# Fitting a nanobody to a mixed hydrophobic and charged surface

This site on a DUF985 domain-containing protein from Xanthomonas places aromatic rings, leucines and prolines beside charged side chains. A binder must cover the nonpolar surface while leaving the polar groups with partners or access to water.

Target sequence: MSTKSSTRIATLLRDLSLLPHPEGGRYARVHTSALQVQHGGTTRPACTAIRFLLVRGECSDWHRIDADETWQWEEGGALDLLSFDPQHGLQRYRMDASERGGLPAVVIRAGSWQAARPLDDYSLVRCVVTPGFLWERFELLPATDPLVAYLPKLAG

Starting nanobody: EVQLVESGGGLVQPGRSLTLSCAASGSISDSNMMGWYRQAPGKQRELVAAIISRSTKYADSVKGRFTISRDNAKNSIYLQMNSLRPEDTALYYCARISSYKGGDYYWGQGTQVTVSS

The predicted pose of the binder on its target:
Amino acid sequence: MSTKSSTRIATLLRDLSLLPHPEGGRYARVHTSALQVQHGGTTRPACTAIRFLLVRGECSDWHRIDADETWQWEEGGALDLLSFDPQHGLQRYRMDASERGGLPAVVIRAGSWQAARPLDDYSLVRCVVTPGFLWERFELLPATDPLVAYLPKLAG
Amino acid sequence: EVQLVESGGGLVQPGRSLTLSCAASGSISDSNMMGWYRQAPGKQRELVAAIISRSTKYADSVKGRFTISRDNAKNSIYLQMNSLRPEDTALYYCARISSYKGGDYYWGQGTQVTVSS
Repeated sequence: MSTKSSTRIATLLRDLSLLPHPEGGRYARVHTSALQVQHGGTTRPACTAIRFLLVRGECSDWHRIDADETWQWEEGGALDLLSFDPQHGLQRYRMDASERGGLPAVVIRAGSWQAARPLDDYSLVRCVVTPGFLWERFELLPATDPLVAYLPKLAG
Repeated sequence: EVQLVESGGGLVQPGRSLTLSCAASGSISDSNMMGWYRQAPGKQRELVAAIISRSTKYADSVKGRFTISRDNAKNSIYLQMNSLRPEDTALYYCARISSYKGGDYYWGQGTQVTVSS
């Protein structure tokens, strides 16, 4: 980890008031829509958004939700973002600044498994969930699930 | 508003065990995320263990040594900490996240765990 990256990470943690996320990494909420929608038998915000920080050695563990999640690259190094579902198989997205040839935004479809890791010292992204994020619809891939042997390992 | 109170911390020698308790002032049966976090002096608060809807998560540094559990009838969660190491020294916090609008964290005041020979 470079000294410049370490200093920047410390500044981000402080200035953005980031908190540990159960999937890995750290986040802060930046938006919760006042508009409500019905989805999956419940009323929920139309949209929620967070800023999400992943530092070298961390990852977003394989997880899924019942809503679309848009990842928007903001700052740092490239991010390896992956998705899996039986219909589309394993997909890999290299997120980065557009001027470095990376994808600045990717939508992960509701119901697809997703995971991510920074390819360099850190990556800061914005994650927008539509309809809004609910913890009761969040699922980590269990260590005993047969998919574990099939999917790429990201921690480590 | 549900308040959280941690207890069970103390000074122990390496290799020993402690059980932390977190008592809520009201029902936790509808809480989808509850967990234990810790913060050592000069470090950022980190996740130790969480119960997230149907899932559990442990920090890599505590896997196989720590076990989180939940007792809805007692409105409590617990952290069983075995094979304690000096690196486990920290202020341990209980946390709950609301399922509604924005998912705010609700923290207890913390209980100190010190592992020293």

All structures and binding effects here come from computational prediction, not measurement. Numbering runs sequentially along each chain rather than by an antibody scheme, and residues belong to the binder unless marked as the target's. Each variant is built on and compared with the best design so far, called the reference.

## 1. Ile52→Phe

With Ile52→Phe, computed binding goes down sharply. Ile52, in the CDR2 loop, rests against target Pro22, Trp135 and Phe138. The variant cannot be placed reliably on the target, so a poor fit of the larger ring in this setting is only an inference.

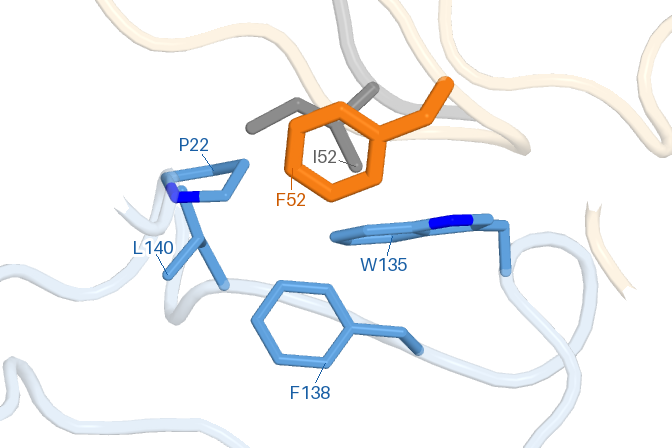
Ile52→Phe, with the old side chain gray, the new one orange, and target Pro22, Trp135, Phe138 and Leu140 blue. Throughout, dashed lines are the polar contacts of just the one model drawn; a bond that most other predictions lack is treated as absent in the text.

## 2. Ile97→Val

Ile97→Val is predicted to be tolerated, with no real change in rank. Both side chains at this CDR3 position lie against target Trp135, suggesting that isoleucine's extra carbon adds little here. The starting design remains the reference.

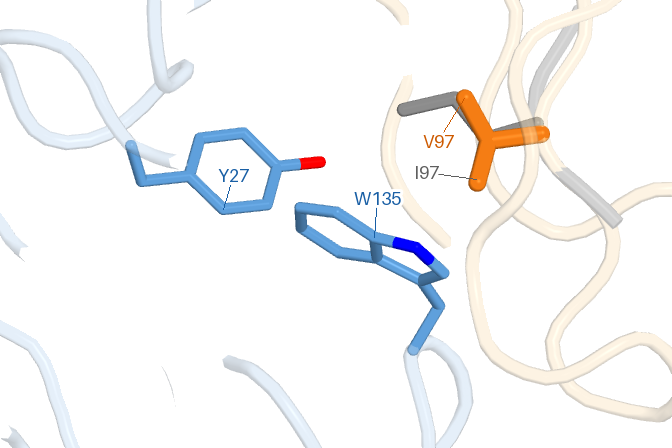
Ile97→Val beside target Tyr27 and Trp135.

## 3. Ile52→Ala

Ile52→Ala ranks far lower. No dependable binding geometry emerges, but a lone methyl group probably cannot cover target Pro22, Trp135 and Phe138 as isoleucine does.

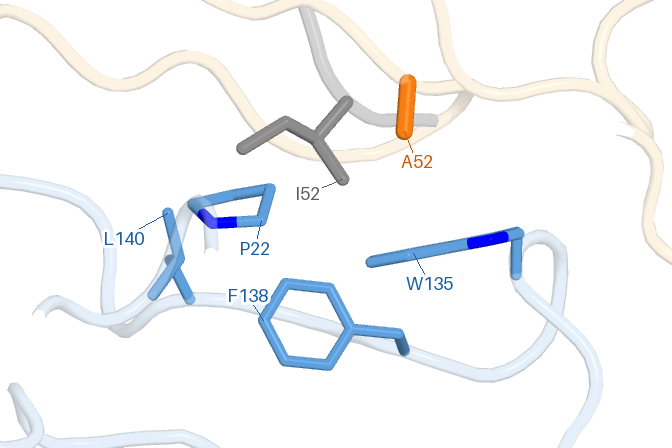
Ile52→Ala with target Pro22, Trp135, Phe138 and Leu140.

## 4. Asp104→Met

Asp104→Met makes the modelled interaction weaker. Asp104, in CDR3, has no consistent target partner, and the variant's placement is uncertain, so contacts do not explain the loss.

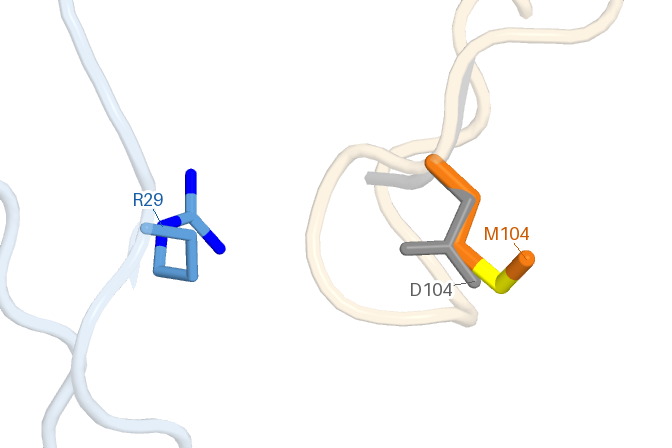
Asp104→Met near target Arg29.

## 5. Ser98→Asp

With Ser98→Asp, predicted affinity increases, and this variant becomes the reference. Ser98 in CDR3 only grazes target Trp135, while aspartate also brushes target Arg29, whose positive charge may attract it.

The larger changes occur next door. The backbone of Ile97 gains a hydrogen bond to target Trp135, and Ser99 now meets target Leu134 and bonds to the backbone of target Trp135. Meanwhile, Asn32 loses its close contacts with target Trp135 and Glu136. The benefit may therefore come from how the whole loop settles.

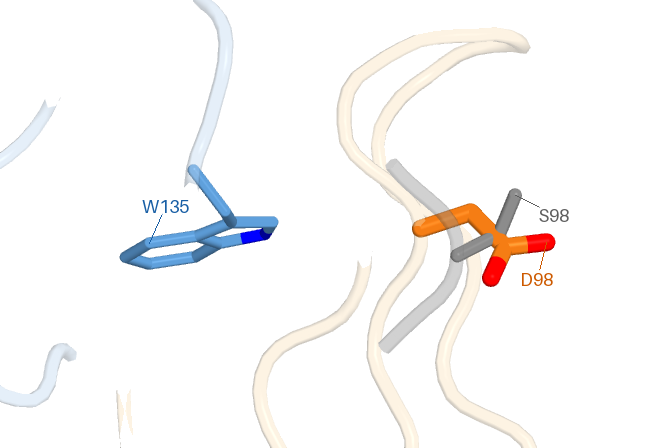
Ser98→Asp next to target Trp135.

## 6. Ile97→Leu + Asp98→Gly

Ile97→Leu + Asp98→Gly is predicted to be severely damaging. Ile97 holds target Trp135 through both side chain and backbone, whereas the variant has no trustworthy pose. Leucine's different branching or glycine's flexibility could unsettle the loop, but their effects cannot be separated.

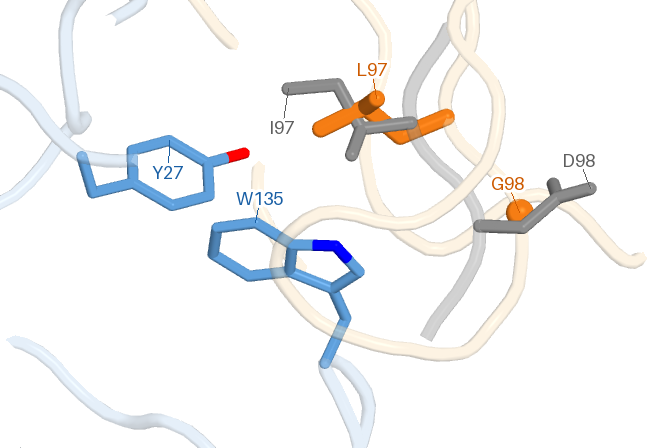
Ile97→Leu + Asp98→Gly with target Tyr27 and Trp135.

## 7. Asn32→Asp

Asn32→Asp leaves computed binding about level and is not kept. In the reference, this CDR1 residue only skims target Trp135, and aspartate does the same. So marginal a contact plausibly makes the new charge unimportant.

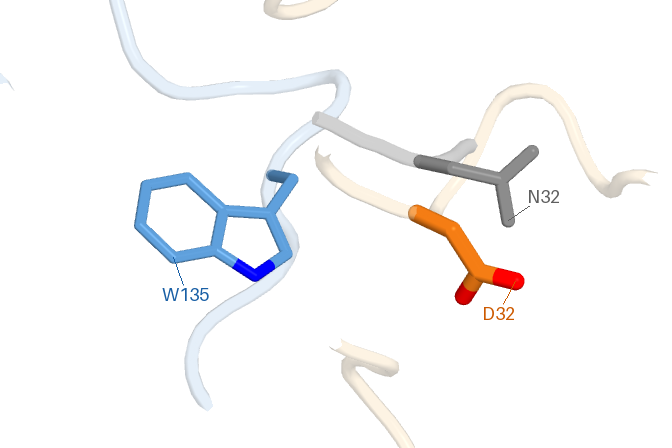
Asn32→Asp near target Trp135.

## 8. Ser99→Glu + Gly103→Leu

Ser99→Glu + Gly103→Leu ranks lower. Both CDR3 replacements add contact, Leu103 with target Ala28 and Arg29, and Glu99 with target Trp135. However, serine's hydrogen bond to target Glu136 disappears, as does the backbone bond from Ile97 to target Trp135. Placing a carboxylate near another acid may cost more than the added packing repays, although neither replacement is tested alone.

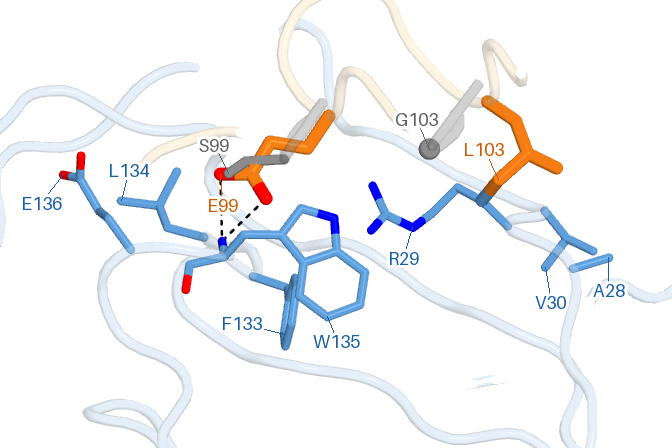
Ser99→Glu + Gly103→Leu among target residues including Ala28, Arg29, Trp135 and Glu136.

## 9. Ser31→Asp + Asp98→Lys

With Ser31→Asp + Asp98→Lys, predicted affinity decreases steeply. Position 31 in CDR1 loses its faint contact with target Trp135 and Glu136, and position 98 no longer reaches target Arg29. Each new side chain carries the same charge as a former neighbour, so repulsion at either site is a reasonable guess.

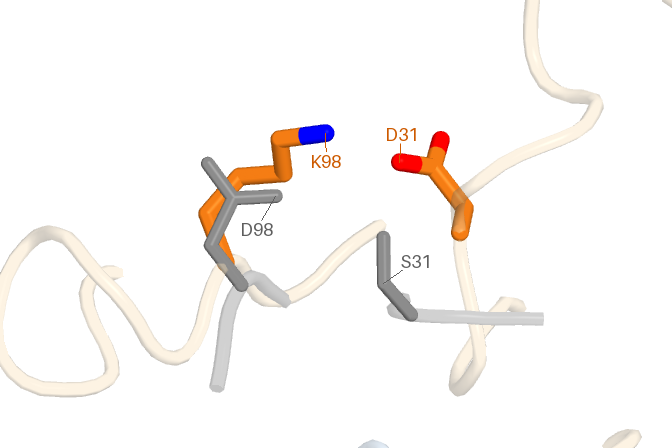
Ser31→Asp + Asp98→Lys, with the old binder laid onto the new pose and no target residue close enough to draw.

## 10. Ile52→Phe + Ile97→Val

Ile52→Phe + Ile97→Val makes the modelled interaction much stronger, and both replacements are carried forward. Phe52 retains the contacts with target Pro22, Trp135 and Phe138 and extends to target Leu140. Val97 preserves the packing and backbone bond with target Trp135, while Tyr105 gains a hydrogen bond to target Tyr27.

In the starting design, Phe52 alone ranks far lower and Val97 alone is neutral. Perhaps the smaller valine makes room for the ring, since both positions adjoin target Trp135. Asp98 is also present now, however, and may contribute to the reversal.

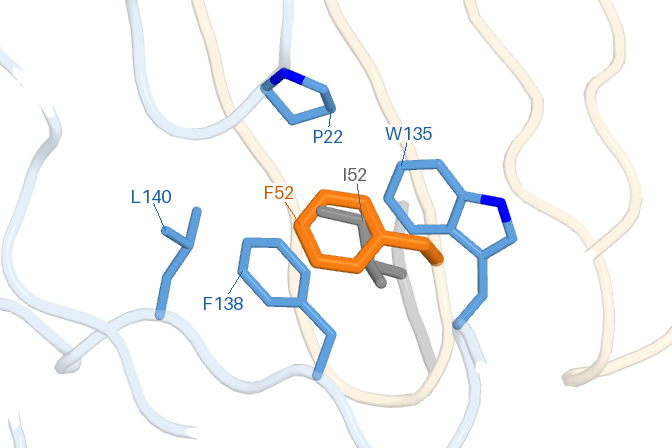
Ile52→Phe against target Pro22, Trp135, Phe138 and Leu140.

## 11. Phe52→Gly + Ser99→Trp

Computed binding goes far down with Phe52→Gly + Ser99→Trp. No reliable complex is predicted. Glycine removes the ring from the hydrophobic patch, while tryptophan puts bulk where a small hydroxyl group sits among hydrogen-bond partners. Either could be responsible.

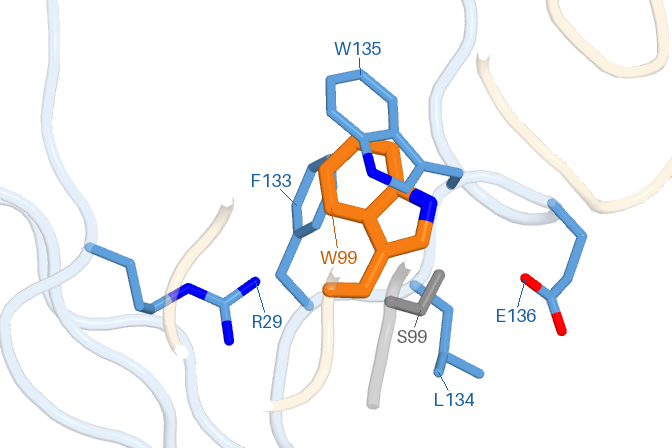
Ser99→Trp, with the variant laid onto the earlier design's pose, near target Arg29 and Phe133 through Glu136.

## 12. Ser55→Gly + Thr56→Lys

Ser55→Gly + Thr56→Lys is predicted to be advantageous and becomes the reference. Neither CDR2 residue contributes much directly: Gly55 gives up serine's light contacts, and Lys56, like threonine, just brushes target Leu140.

Neighbouring Arg54, however, now lies against target Glu136 and hydrogen-bonds to its backbone. Glycine may permit a more suitable turn, though its role is not isolated. The gain comes despite Arg54 approaching the like charge of target Arg137 and Phe52 losing its packing with target Trp135.

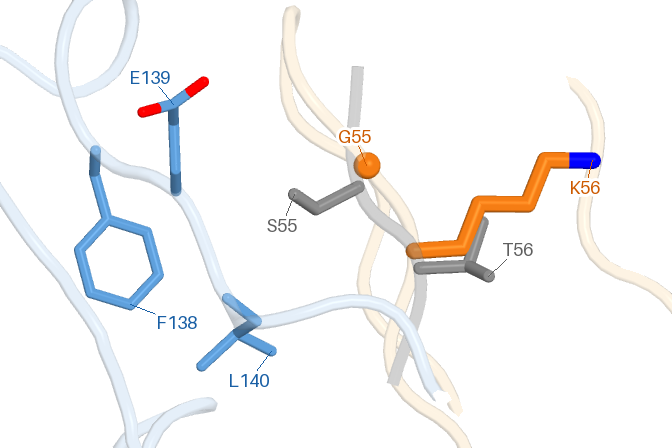
Ser55→Gly + Thr56→Lys beside target Phe138, Glu139 and Leu140.

## 13. Tyr105→Asn

Tyr105→Asn ranks about the same, so the reference stands. Tyr105 in CDR3 covers target Leu19 and Tyr27, and hydrogen-bonds to the latter and to the backbone of target Pro20. Asparagine keeps only a glancing contact with target Leu19, and framework Arg45 loses its backbone bond to target Arg26. The contacts do not explain why these losses cost so little.

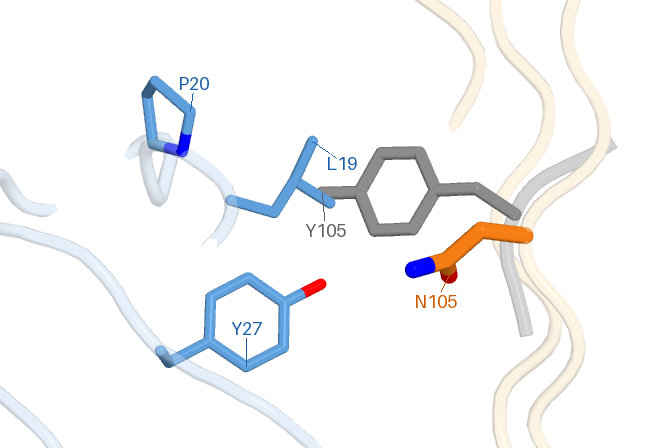
Tyr105→Asn with target Leu19, Pro20 and Tyr27.

## 14. Lys57→Tyr + Tyr105→His

Lys57→Tyr + Tyr105→His leaves predicted affinity essentially unchanged and is not adopted. Tyr57 in CDR2 still meets target Pro22 and Leu140, but lacks lysine's salt bridge to target Asp61 and its bond to the target Pro22 backbone. His105 likewise keeps tyrosine's packing without its hydrogen bonds, and Ala50 loses contact with target Pro22. These polar links appear dispensable, unless the replacements offset each other.

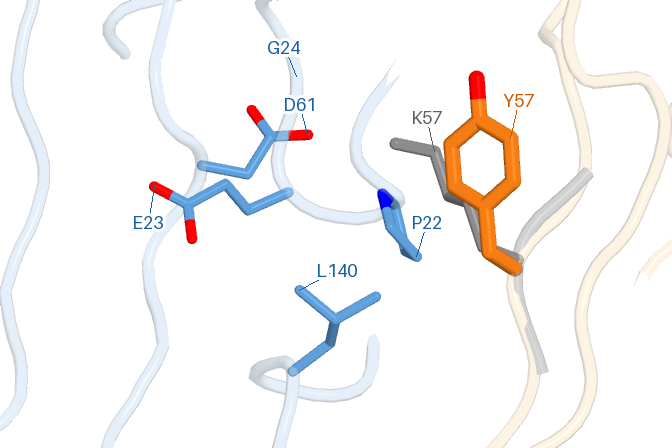
Lys57→Tyr near target Pro22, Glu23, Gly24, Asp61 and Leu140.

## 15. Ser99→Gly

The modelled interaction gets weaker with Ser99→Gly. Serine sits against target Leu134 and hydrogen-bonds with target Arg29, Trp135 and Glu136, whereas glycine makes only faint contacts. Arg45 also loses its bond to target Arg26, and a new backbone bond from Gly102 to target Thr32 apparently does not compensate. This single replacement is the clearest evidence that Ser99 matters.

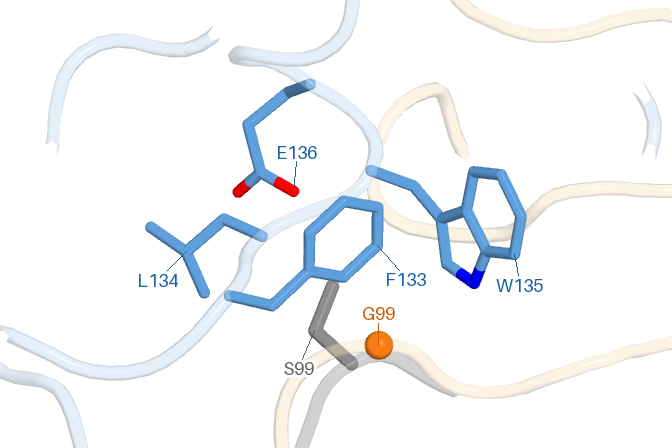
Ser99→Gly alongside target Phe133, Leu134, Trp135 and Glu136.

## 16. Ser99→Ile + Tyr105→Arg

Ser99→Ile + Tyr105→Arg ranks far lower. Isoleucine spreads over target Phe133, Leu134 and Trp135 and keeps the backbone bond to target Arg29, but loses serine's other hydrogen bonds. Arg105 stays against target Leu19 and trades tyrosine's remaining contacts for bonds to the backbones of target Ser17 and Tyr27. Loss of the serine hydroxyl fits the earlier results, though arginine may share the blame.

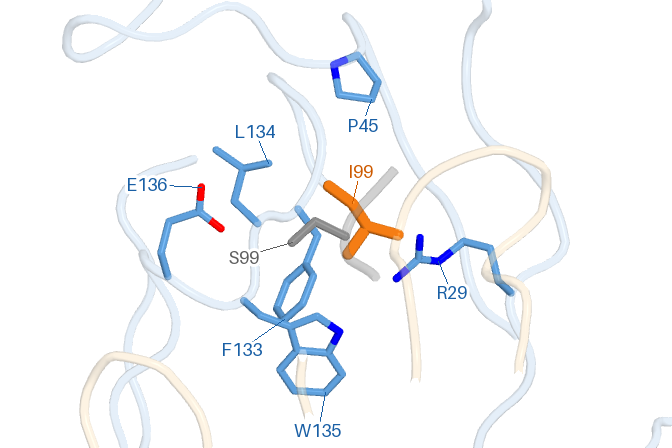
Ser99→Ile with target Arg29, Pro45 and Phe133 through Glu136.

## The final design and what the target favors

Variant 12 is the best overall and ranks far above the start. It carries Ile52→Phe + Ser55→Gly + Thr56→Lys + Ile97→Val + Ser98→Asp, and its interface is predicted with confidence.

Final sequence: EVQLVESGGGLVQPGRSLTLSCAASGSISDSNMMGWYRQAPGKQRELVAAIFSRGKKYADSVKGRFTISRDNAKNSIYLQMNSLRPEDTALYYCARVDSYKGGDYYWGQGTQVTVSS

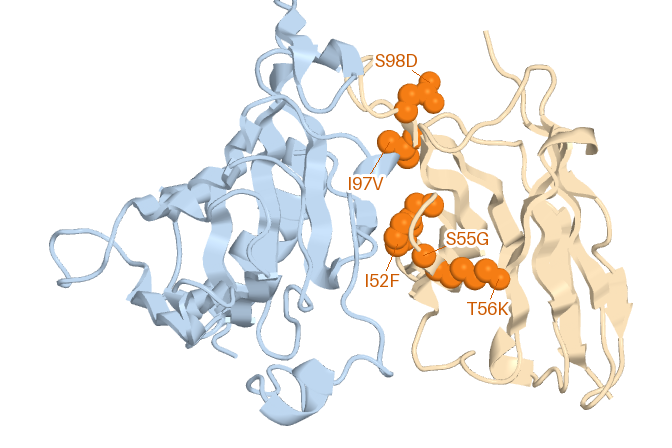
The final complex, with the target pale blue, the binder pale orange, and side chains that differ from the start as orange spheres.

The predictions favor hydrophobic cover for target Pro22, Trp135, Phe138 and Leu140, supplied by Met33, Phe52 and Val97. The ring at 52 is favored alongside Val97 and Asp98, but not on its own. Beside this patch, they favor a small hydrogen-bonding serine at 99, an acid at 98, and the Gly55 and Lys56 pair next to Arg54, which forms a salt bridge with target Glu139. Positions 32, 57 and 105 appear more permissive.

The predictions argue against stripping the side chain from 52, exchanging Asp104 for methionine, or giving up the hydroxyl at 99 for extra packing. More tentatively, they disfavor an acid at 31 or 99, near target Glu136, and a base at 98, near target Arg29.